Side-chain substitutions in an antibody Fv against nucleoside-diphosphate kinase

The target was nucleoside-diphosphate kinase from the Rhizobium/Agrobacterium group.

Target sequence: MSSLHRTMPVIGATDFQTLSRLTIVALSNDFDVGPDLSDKLENLWVLADDQVSTDTVCLGSTVSYEVDGEKRQVTVVLPDEVRVDAAHLSVLTPLGVALLGLKPGDRGEWNSRDGRQHQLTVVSVDRAGQRWAVASLAANNQ

Starting Fv, numbered sequentially along each chain: VH: QVQLQESGPGLVKPSQTLSLTCSFSGFSRPLSRMVAGWIRQPSGKGLEWLAYIKSDGSTNYNPSLKSRLTISKDTSKNQVSLKITSVTAADTAVYFCARIIIKTAHYWGQGTLVTVSS VL: DIQMTQSTSSLSASVGDRVTITCRASQRVNVFLAWYQQKPGKAVKLLIYYVKDLESGVPSRFSGSGSGTDYTLTISSLQQEDFATYFCQQSFSPHYTFGQGTKLEIK

Predicted complex (target, then binder):
């Protein structure tokens, strides 16, 4: 099988700017995941926000995924948005970085702190957690 | 603290190969995890991107100069190098190296002047 | 290639002035627009990245704006140390390109 040019995963312009600012801060403070987030962002195509499909993992997405046959669900958020009483996952974590830009059916990989590699498969992505989408849904449910 | 330092020959004869090296120091992240590039500026002229090399080793070259350029990384020495073959007087410039973070040059060296002359 | 045009090659201004430098791209560059400052004998310095984001240590009198193909760097109250040459740059395409530069001189 010869190598073919592949379409890179995508990110919306708003998330790109937010995550790039976060990455610069993370690198400046020597956060372990900073380099991984930097590498991720360098390999994403940046599109206008309305050109990104609703099933692409972005900030605010609620992601259902499988690890070793077990289903899990998280909402990907900024570090300062993590709530203890919610299933929030900071994007500034190995798993958070791995999930960005994935779609249902995609596989992701990350390393835990003990050096073990883990694999996931994305099952579904729910846009209701996106910031602009949340405001729209609240207005519709009045 | 963090520093990029260019090193070059100063003077190069026409038709020869110009070799430049950029040393990275003071960064907490290894060069193998960085994107680095080269920019030049002829006297009294603007800035011109020449090449960059990504953390995965993939490269990009200025299309008008591509056949003459080679960028490489030596992670054991924390150095990025640029070669320009078959130089002419048009290659006389100050050469800068840079660290690129997510498509923008956040760190620059001070520059090194290279003159191409008989 | 994406061509970046800074139509003004030099500007004269006084300390305290509001200064605007413009940059036009030959096609849309999305958020991939940066501004750099260069002074003689000094390293080139990043000022603004992604259209409007200030690099760490850059004074708040610097700001960036624009969209599509038209972008602006603004200095709200010019200081003595701001006399320099300013370059815009796009990184939307794999081959990054600079504008020609705008030299800001003392009136």
């Amino acid at each position: 099988m010869s190598s073919l040019h592949r379409t890179m995963p995508v990110i919306g312009a708003t998330d790109f700017q937010t995550l790039s600012r976060l990455t610069i801060v993370a690198l400046s403070n020597d956060f372990d995941v900073g380099p991984d987030l930097s590498d991720k962002l360098e390999n994403l195509w940046v599109l206008a926000d309305d050109q990104v499909s609703t099933d692409t993992v972005c900030l605010g997405s609620t992601v259902s995924y499988e690890v070793d046959g077990e289903k899990r669900q998280v909402t990907v958020v900024l570090p300062d948005e993590v709530r203890v009483d919610a299933a929030h996952l900071s994007v500034l974590t190995p798993l958070g970085v791995a999930l960005l830009g994935l779609k249902p059916g995609d596989r992701g990989e990350w390393n835990s702190r003990d050096g073990r590699q883990h694999q996931l498969t994305v099952v579904s992505v729910d846009r209701a957690g996106q910031r602009w989408a949340v405001a729209s849904l609240a207005a519709n449910n009045q | 603290q963090v520093q990029l330092q260019e090193s070059g020959p100063g003077l190069v004869k026409p038709s020869q190969t110009l070799s430049l090296t950029c040393s990275f120091s003071g960064f907490s992240r290894p060069l193998s995890r960085m994107v680095a590039g080269w920019i030049r500026q002829p006297s009294g002229k603007g800035l011109e991107w020449l090449a960059y090399i990504k953390s995965d080793g993939s490269t990009n070259y200025n299309p008008s100069l591509k056949s003459r350029l080679t960028i490489s990384k030596d992670t054991s020495k924390n150095q990025v190098s640029l070669k320009i073959t078959s130089v002419t007087a048009a290659d006389t410039a100050v050469y800068f190296c840079a660290r690129i973070i997510i498509k923008t040059a956040h760190y620059w060296g001070q520059g090194t002047l290279v003159t191409v002359s008989s | 290639d994406i061509q970046m045009t800074q139509s003004t090659s030099s500007l004269s201004a006084s300390v305290g002035d509001r200064v605007t430098i413009t940059c036009r791209a030959s096609q849309r560059v999305n958020v991939f627009l940066a501004w750099y400052q260069q002074k003689p004998g000094k390293a080139v310095k990043l000022l603004i990245y992604y259209v409007k984001d200030l690099e760490s240590g850059v004074p708040s009198r610097f700001s960036g704006s624009g969209s599509g193909t038209d972008y602006t760097l603004t200095i709200s109250s010019l200081q003595q140390e701001d006399f320099a040459t300013y370059f815009c740059q796009q990184s939307f395409s794999p081959h990054y390109t600079f504008g020609q530069g705008t030299k800001l001189e003392i009136k």

All structures and outcomes described here were predicted, and none was measured.

The first mutant carried L:N30F in CDR-L1 (L: and H: mark the antibody's light and heavy chains, and target residues have no prefix). Predicted binding was essentially unchanged. L:N30 had made a hydrogen bond to the backbone of target V46, whereas the phenylalanine found no lasting partner, and L:Y50 also lost its contact with F16. The hydrogen bond therefore seemed dispensable. The starting design remained the running best.

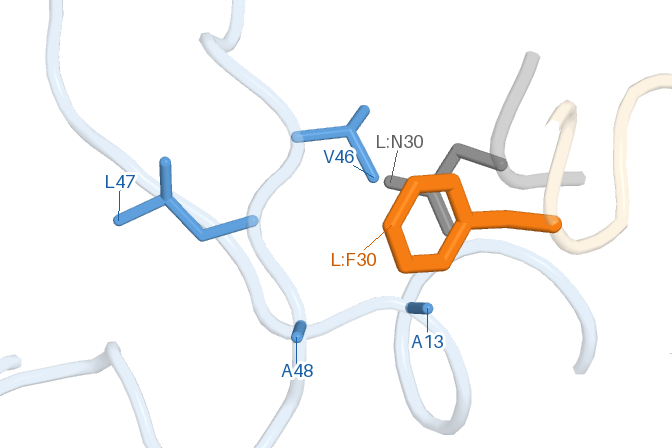
L:N30F near target A13, V46, L47 and A48, with the old side chain in gray, the new one in orange and target residues in blue. Each close-up shows one of several predicted models, with close polar atoms joined by dashes; only those that persist from model to model count as bonds in the text.

The CDR-H3 pair H:R99T/H:H106M ranked about level with the running best and was not kept. H:R99 had only grazed target L27, and threonine made no steady contact. Methionine lay against I24, as the histidine had, while H:R29 picked up a contact with L27. Giving up one marginal contact and preserving the other apparently made little difference.

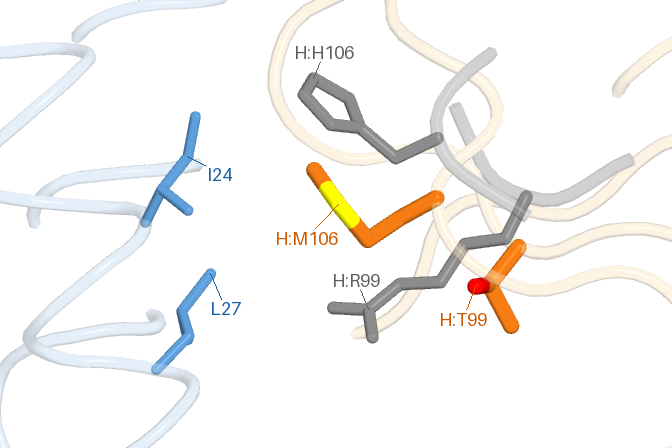
H:R99T/H:H106M with target I24 and L27.

L:N30L gave a predicted gain and became the running best. In place of the asparagine's hydrogen bond, leucine nestled against target V46, L47 and A48, a nonpolar stretch running from a strand into a loop. Elsewhere, H:V35 and H:K54 came into contact with E42, and H:K54 formed a hydrogen bond to N43. Since phenylalanine had brought no benefit here, the fit of the branched aliphatic side chain probably mattered more than hydrophobicity alone.

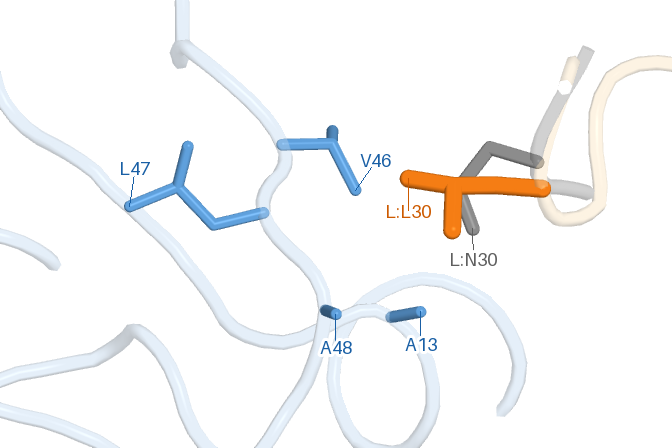
L:N30L with target A13, V46, L47 and A48.

Combining CDR-H3 and CDR-L2 substitutions in H:I101F/L:Y50K produced a large predicted loss, and the pair was dropped. H:I101 had lightly brushed target I24, L27 and S38. L:Y50 had rested against F16 and S20, with a hydrogen bond from its backbone to Q17. The mutant could not be placed reliably on the target, so its contacts were unknown. Replacing an aromatic ring with a charge beside F16 was a plausible cause, but the two substitutions were not separated here.

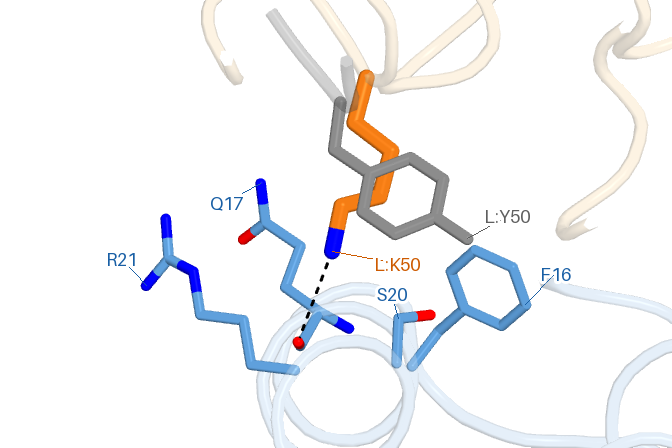
L:Y50K with target F16, Q17, S20 and R21.

L:V29I/L:E55R, in CDR-L1 and CDR-L2, outperformed the running best in silico. Neither position touched the target steadily before or after, so the contacts did not explain the result. Isoleucine may have adjusted the loop bearing L:L30, or the charge reversal may have suited a target site rich in acidic residues. Neither could be credited alone, and both were carried forward with L:N30L.

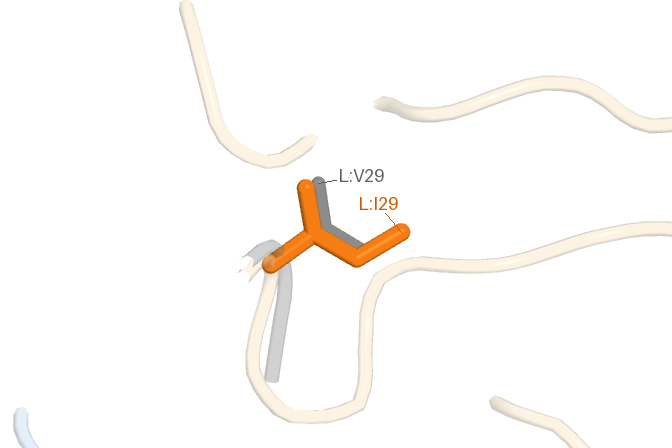
L:V29I, with no target residue close enough to be drawn.

With H:K54L/H:H106F, in CDR-H2 and CDR-H3, predicted binding was sharply reduced. H:K54 had lain along target E42 and hydrogen-bonded to N43, while leucine only skimmed N43. H:K103 also lost its contact with E42. Phenylalanine preserved the histidine's contact with I24. This pattern pointed to the removal of lysine from a polar, acidic patch, although a cost from the phenylalanine could not be excluded. The running best stayed as it was.

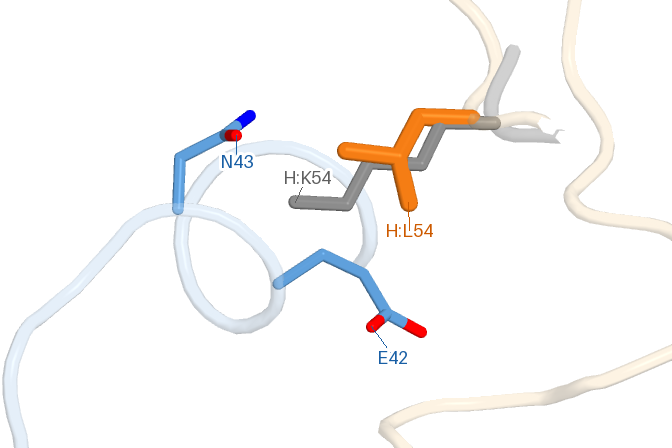
H:K54L with target E42 and N43.

On its own, H:I101F ranked worse and was set aside. The isoleucine touched target L27 in the running best, and the ring reached both I24 and L27. However, H:H106 lost its contact with I24, and H:K54 its contact with E42. The larger side chain may have gained surface by displacing other residues. The loss was milder than that of H:I101F/L:Y50K, hinting that L:Y50K had done harm too, though the running best had changed in between.

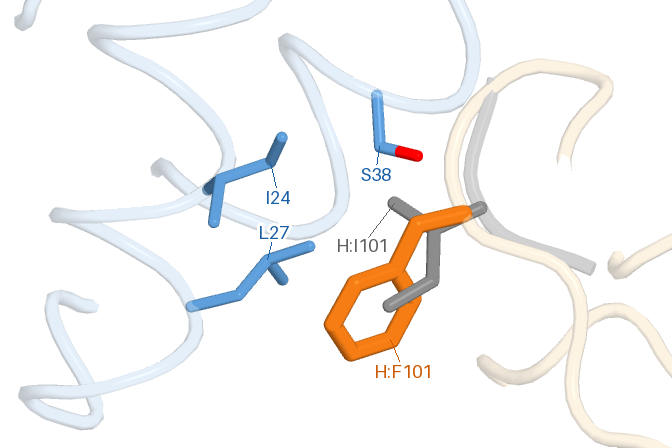
H:I101F with target I24, L27 and S38.

H:S28T/L:Y49W, in CDR-H1 and the light-chain framework, left predicted binding about the same. Threonine retained the serine's hydrogen bond to target D30 and added close contact with that residue. Tryptophan covered S20 as well as I24, which the tyrosine had already touched, and H:I101 also reached I24. The extra contacts brought no evident advantage, and neither substitution was retained.

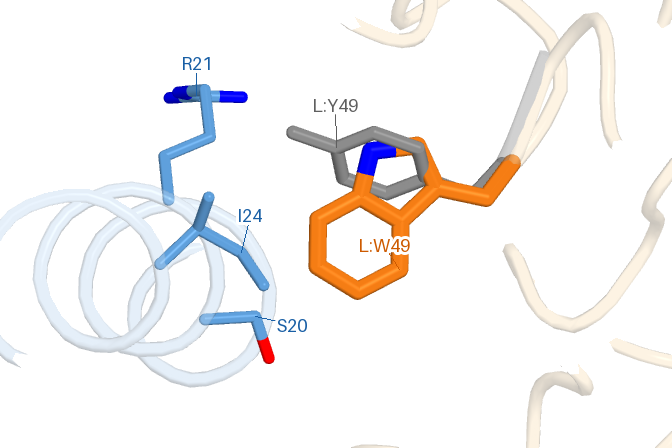
L:Y49W with target S20, R21 and I24.

The CDR-H1 substitution H:R33K underperformed in silico and was discarded. Arginine had leaned on target P35 while forming salt bridges to D36 and D39 on the same helix. Lysine kept only the P35 contact, and H:I101 lost touch with L27. A positive charge alone was apparently insufficient: arginine's longer reach and broad guanidinium group probably let it span two carboxylates in a way that lysine's single amine could not.

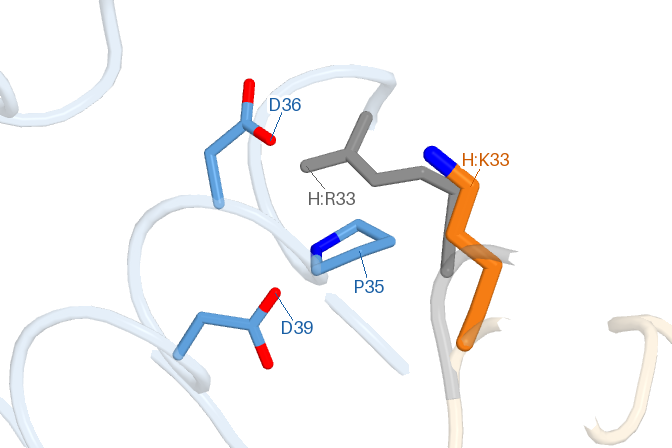
H:R33K with target P35, D36 and D39.

For H:R99L in CDR-H3, there was neither a clear predicted gain nor a loss. Leucine gave up the arginine's faint contact with target L27. H:R29 gained a contact with L27 but lost its hydrogen bonds to the backbone of D30 and F31. Together with the earlier mutant containing threonine here, this suggested that H:R99 contributed little, in contrast to the salt-bridged H:R33. The substitution was not adopted.

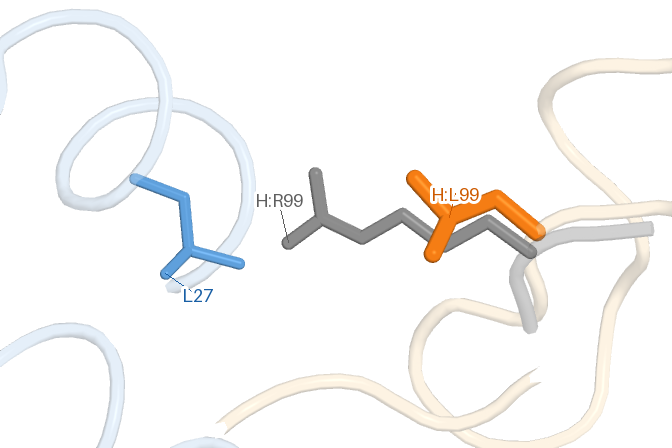
H:R99L with target L27.

H:K54H/L:V31L, in CDR-H2 and CDR-L1, brought a predicted loss and was not kept. Histidine scarcely reached target E42 and lacked the lysine's hydrogen bond to N43. L:V31 had touched F16 and Q17, whereas leucine touched A13 and F16, and L:D53 now met Q17 and hydrogen-bonded to it. Both mutants that replaced H:K54 had thus ranked worse, consistent with a need for its long, charged side chain, although each also carried a second substitution.

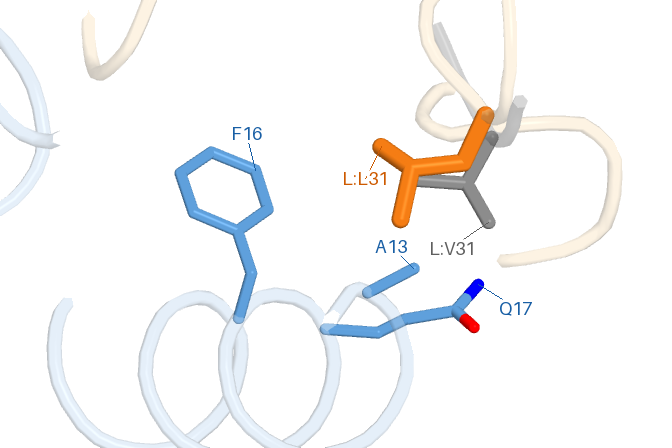
L:V31L with target A13, F16 and Q17.

Predicted binding was reduced by H:I102H in CDR-H3. Isoleucine had sat among target F16, S20, T23, S38 and L41, drawn from two helical segments. Histidine kept most of these contacts and hydrogen-bonded to T23 and E42, while L:Y50 gained a hydrogen bond to S20. However, H:R29 lost its bonds to the backbone of D30 and F31, and H:R33 its contact with P35. The new bonds probably failed to repay the cost of burying a polar ring beside F16 and L41 and disturbing CDR-H1. Isoleucine stayed.

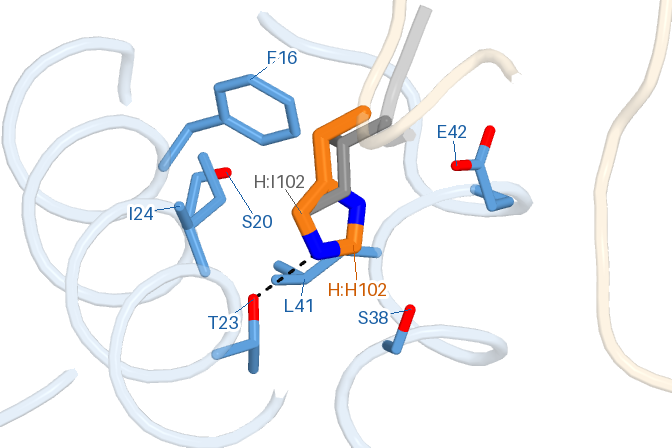
H:I102H with target F16, S20, T23, I24, S38, L41 and E42.

Tested alone, H:S28T ranked about the same as the running best and was not carried forward. Both serine and threonine offered a hydroxyl to target D30, and threonine's added contact with that residue made no apparent difference. Since H:S28T/L:Y49W had also been neutral, the tryptophan in that pair was probably neutral as well.

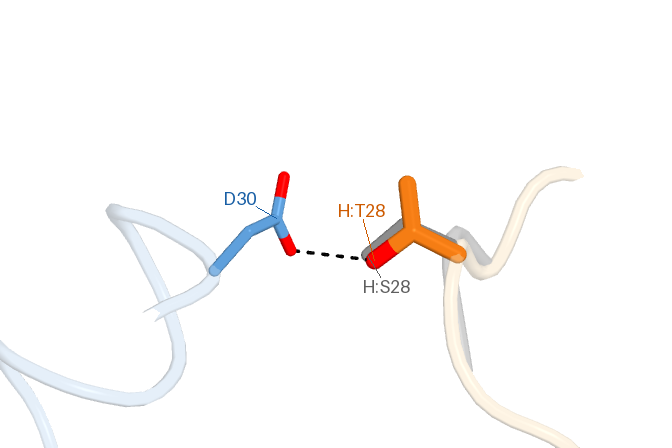
H:S28T with target D30.

L:L30W in CDR-L1 ranked far worse, so leucine was retained. Where leucine had covered target V46, L47 and A48, tryptophan touched A13 and A48 and left the strand residues behind. The backbone hydrogen bond from L:Y50 to Q17 also disappeared. The indole was probably too bulky to lie against the strand. Of the four residues seen at this position, leucine fared best, and neither aromatic ring reproduced its contacts.

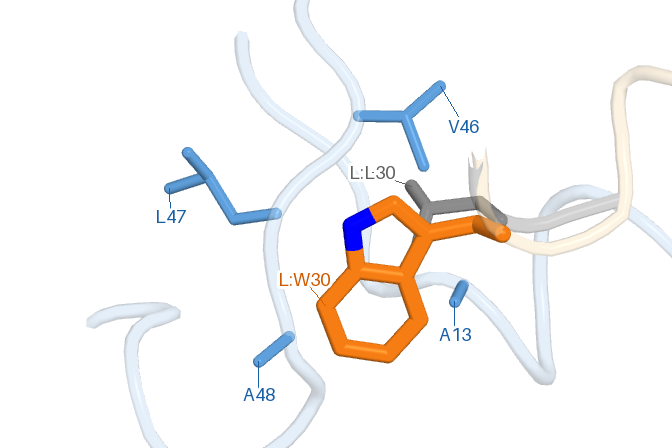
L:L30W with target A13, V46, L47 and A48.

Two residues along the same loop, L:F32L improved predicted binding and joined the running best. Leucine touched target F16 and V46 just as phenylalanine had, so the visible differences lay elsewhere. H:K103 gained a contact with F16 and hydrogen bonds to the backbone of E42 and L44. Meanwhile, H:I101 lost contact with L27, H:H106 with I24, and L:V31 with F16. The smaller side chain may have made room for H:K103 to settle against the target, outweighing those losses.

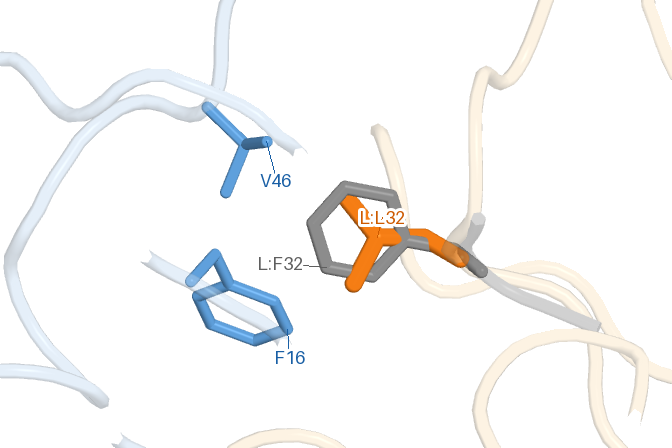
L:F32L with target F16 and V46.

A large predicted loss followed H:K103Y/L:V31I, in CDR-H3 and CDR-L1, and the pair was dropped. Tyrosine still touched target F16 and E42 and bonded to the E42 backbone, but the lysine's bond to the L44 backbone was gone, as was the bond from its own backbone to E42. H:V35 and H:K54 lost contact with E42, while H:I102 gained it. L:I31 added F16 to the valine's contacts with A13 and Q17. Disruption around E42 seemed the likelier cause, though neither substitution was tested alone.

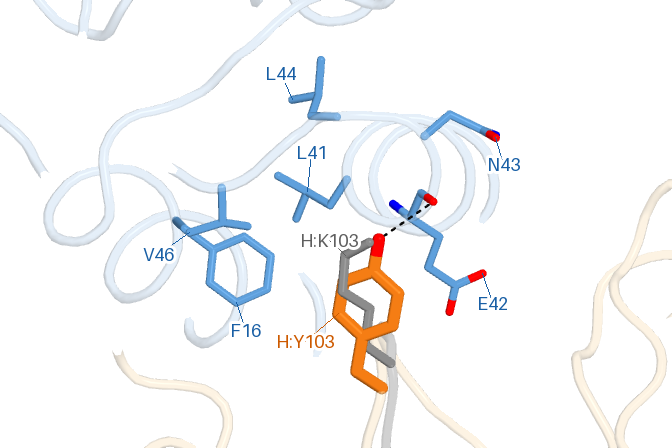
H:K103Y with target F16, L41, E42, N43, L44 and V46.

With L:F92Y in CDR-L3, predicted binding was effectively unchanged. Phenylalanine had rested against target W45, whereas tyrosine made only glancing contact with W45 and V46. The looser contact carried no clear penalty, suggesting some tolerance at this position, and phenylalanine was kept.

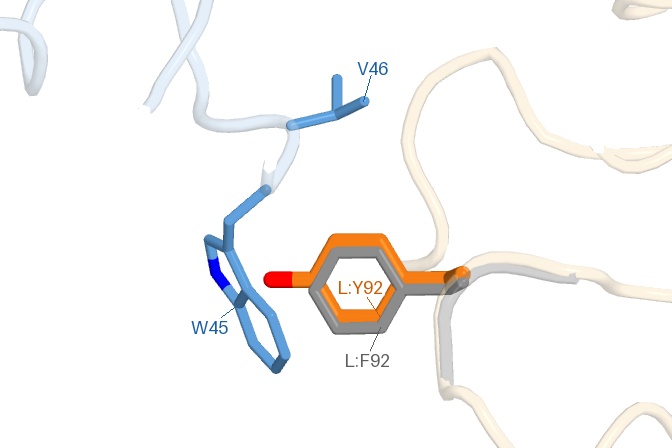
L:F92Y with target W45 and V46.

The best design overall carried L:V29I/L:N30L/L:F32L/L:E55R, with the heavy chain unaltered. It ranked far better than the starting design, and its interface was predicted with confidence.

Final Fv: VH: QVQLQESGPGLVKPSQTLSLTCSFSGFSRPLSRMVAGWIRQPSGKGLEWLAYIKSDGSTNYNPSLKSRLTISKDTSKNQVSLKITSVTAADTAVYFCARIIIKTAHYWGQGTLVTVSS VL: DIQMTQSTSSLSASVGDRVTITCRASQRILVLLAWYQQKPGKAVKLLIYYVKDLRSGVPSRFSGSGSGTDYTLTISSLQQEDFATYFCQQSFSPHYTFGQGTKLEIK

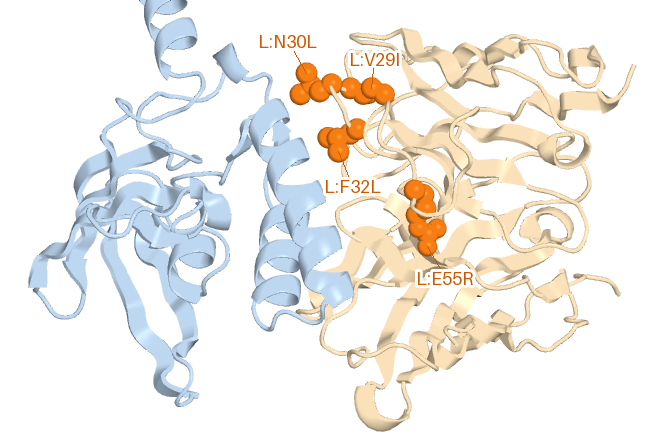
The whole final complex, with the target in pale blue, the binder in pale orange and the side chains that differ from the start as orange spheres.

Against this target, the predictions favored medium-sized aliphatic side chains on the nonpolar surfaces: L:L30 along V46, L47 and A48, L:L32 against F16 and V46, and H:I102 among the helical residues around F16 and L41. On the acidic surfaces they favored long, positively charged side chains. The clearest case was H:R33, bridging D36 and D39. Paired substitutions also supported keeping H:K54 beside E42 and N43, H:K103 at the backbone of E42 and L44, and the aromatic L:Y50 against F16 and S20. L:V29I/L:E55R was favored as a pair despite making no steady contact with the target.

The substitutions tried at H:S28, H:R99, L:Y49 and L:F92 were tolerated without a predicted gain. The predictions disfavored larger rings at L:L30 and H:I101, a polar ring at H:I102, lysine in place of H:R33, and mutants that removed H:K54 or H:K103. Overall, they favored side chains that fitted the nonpolar patches while preserving the polar contacts from D36 to L44, and extra bulk or extra contacts alone were not enough.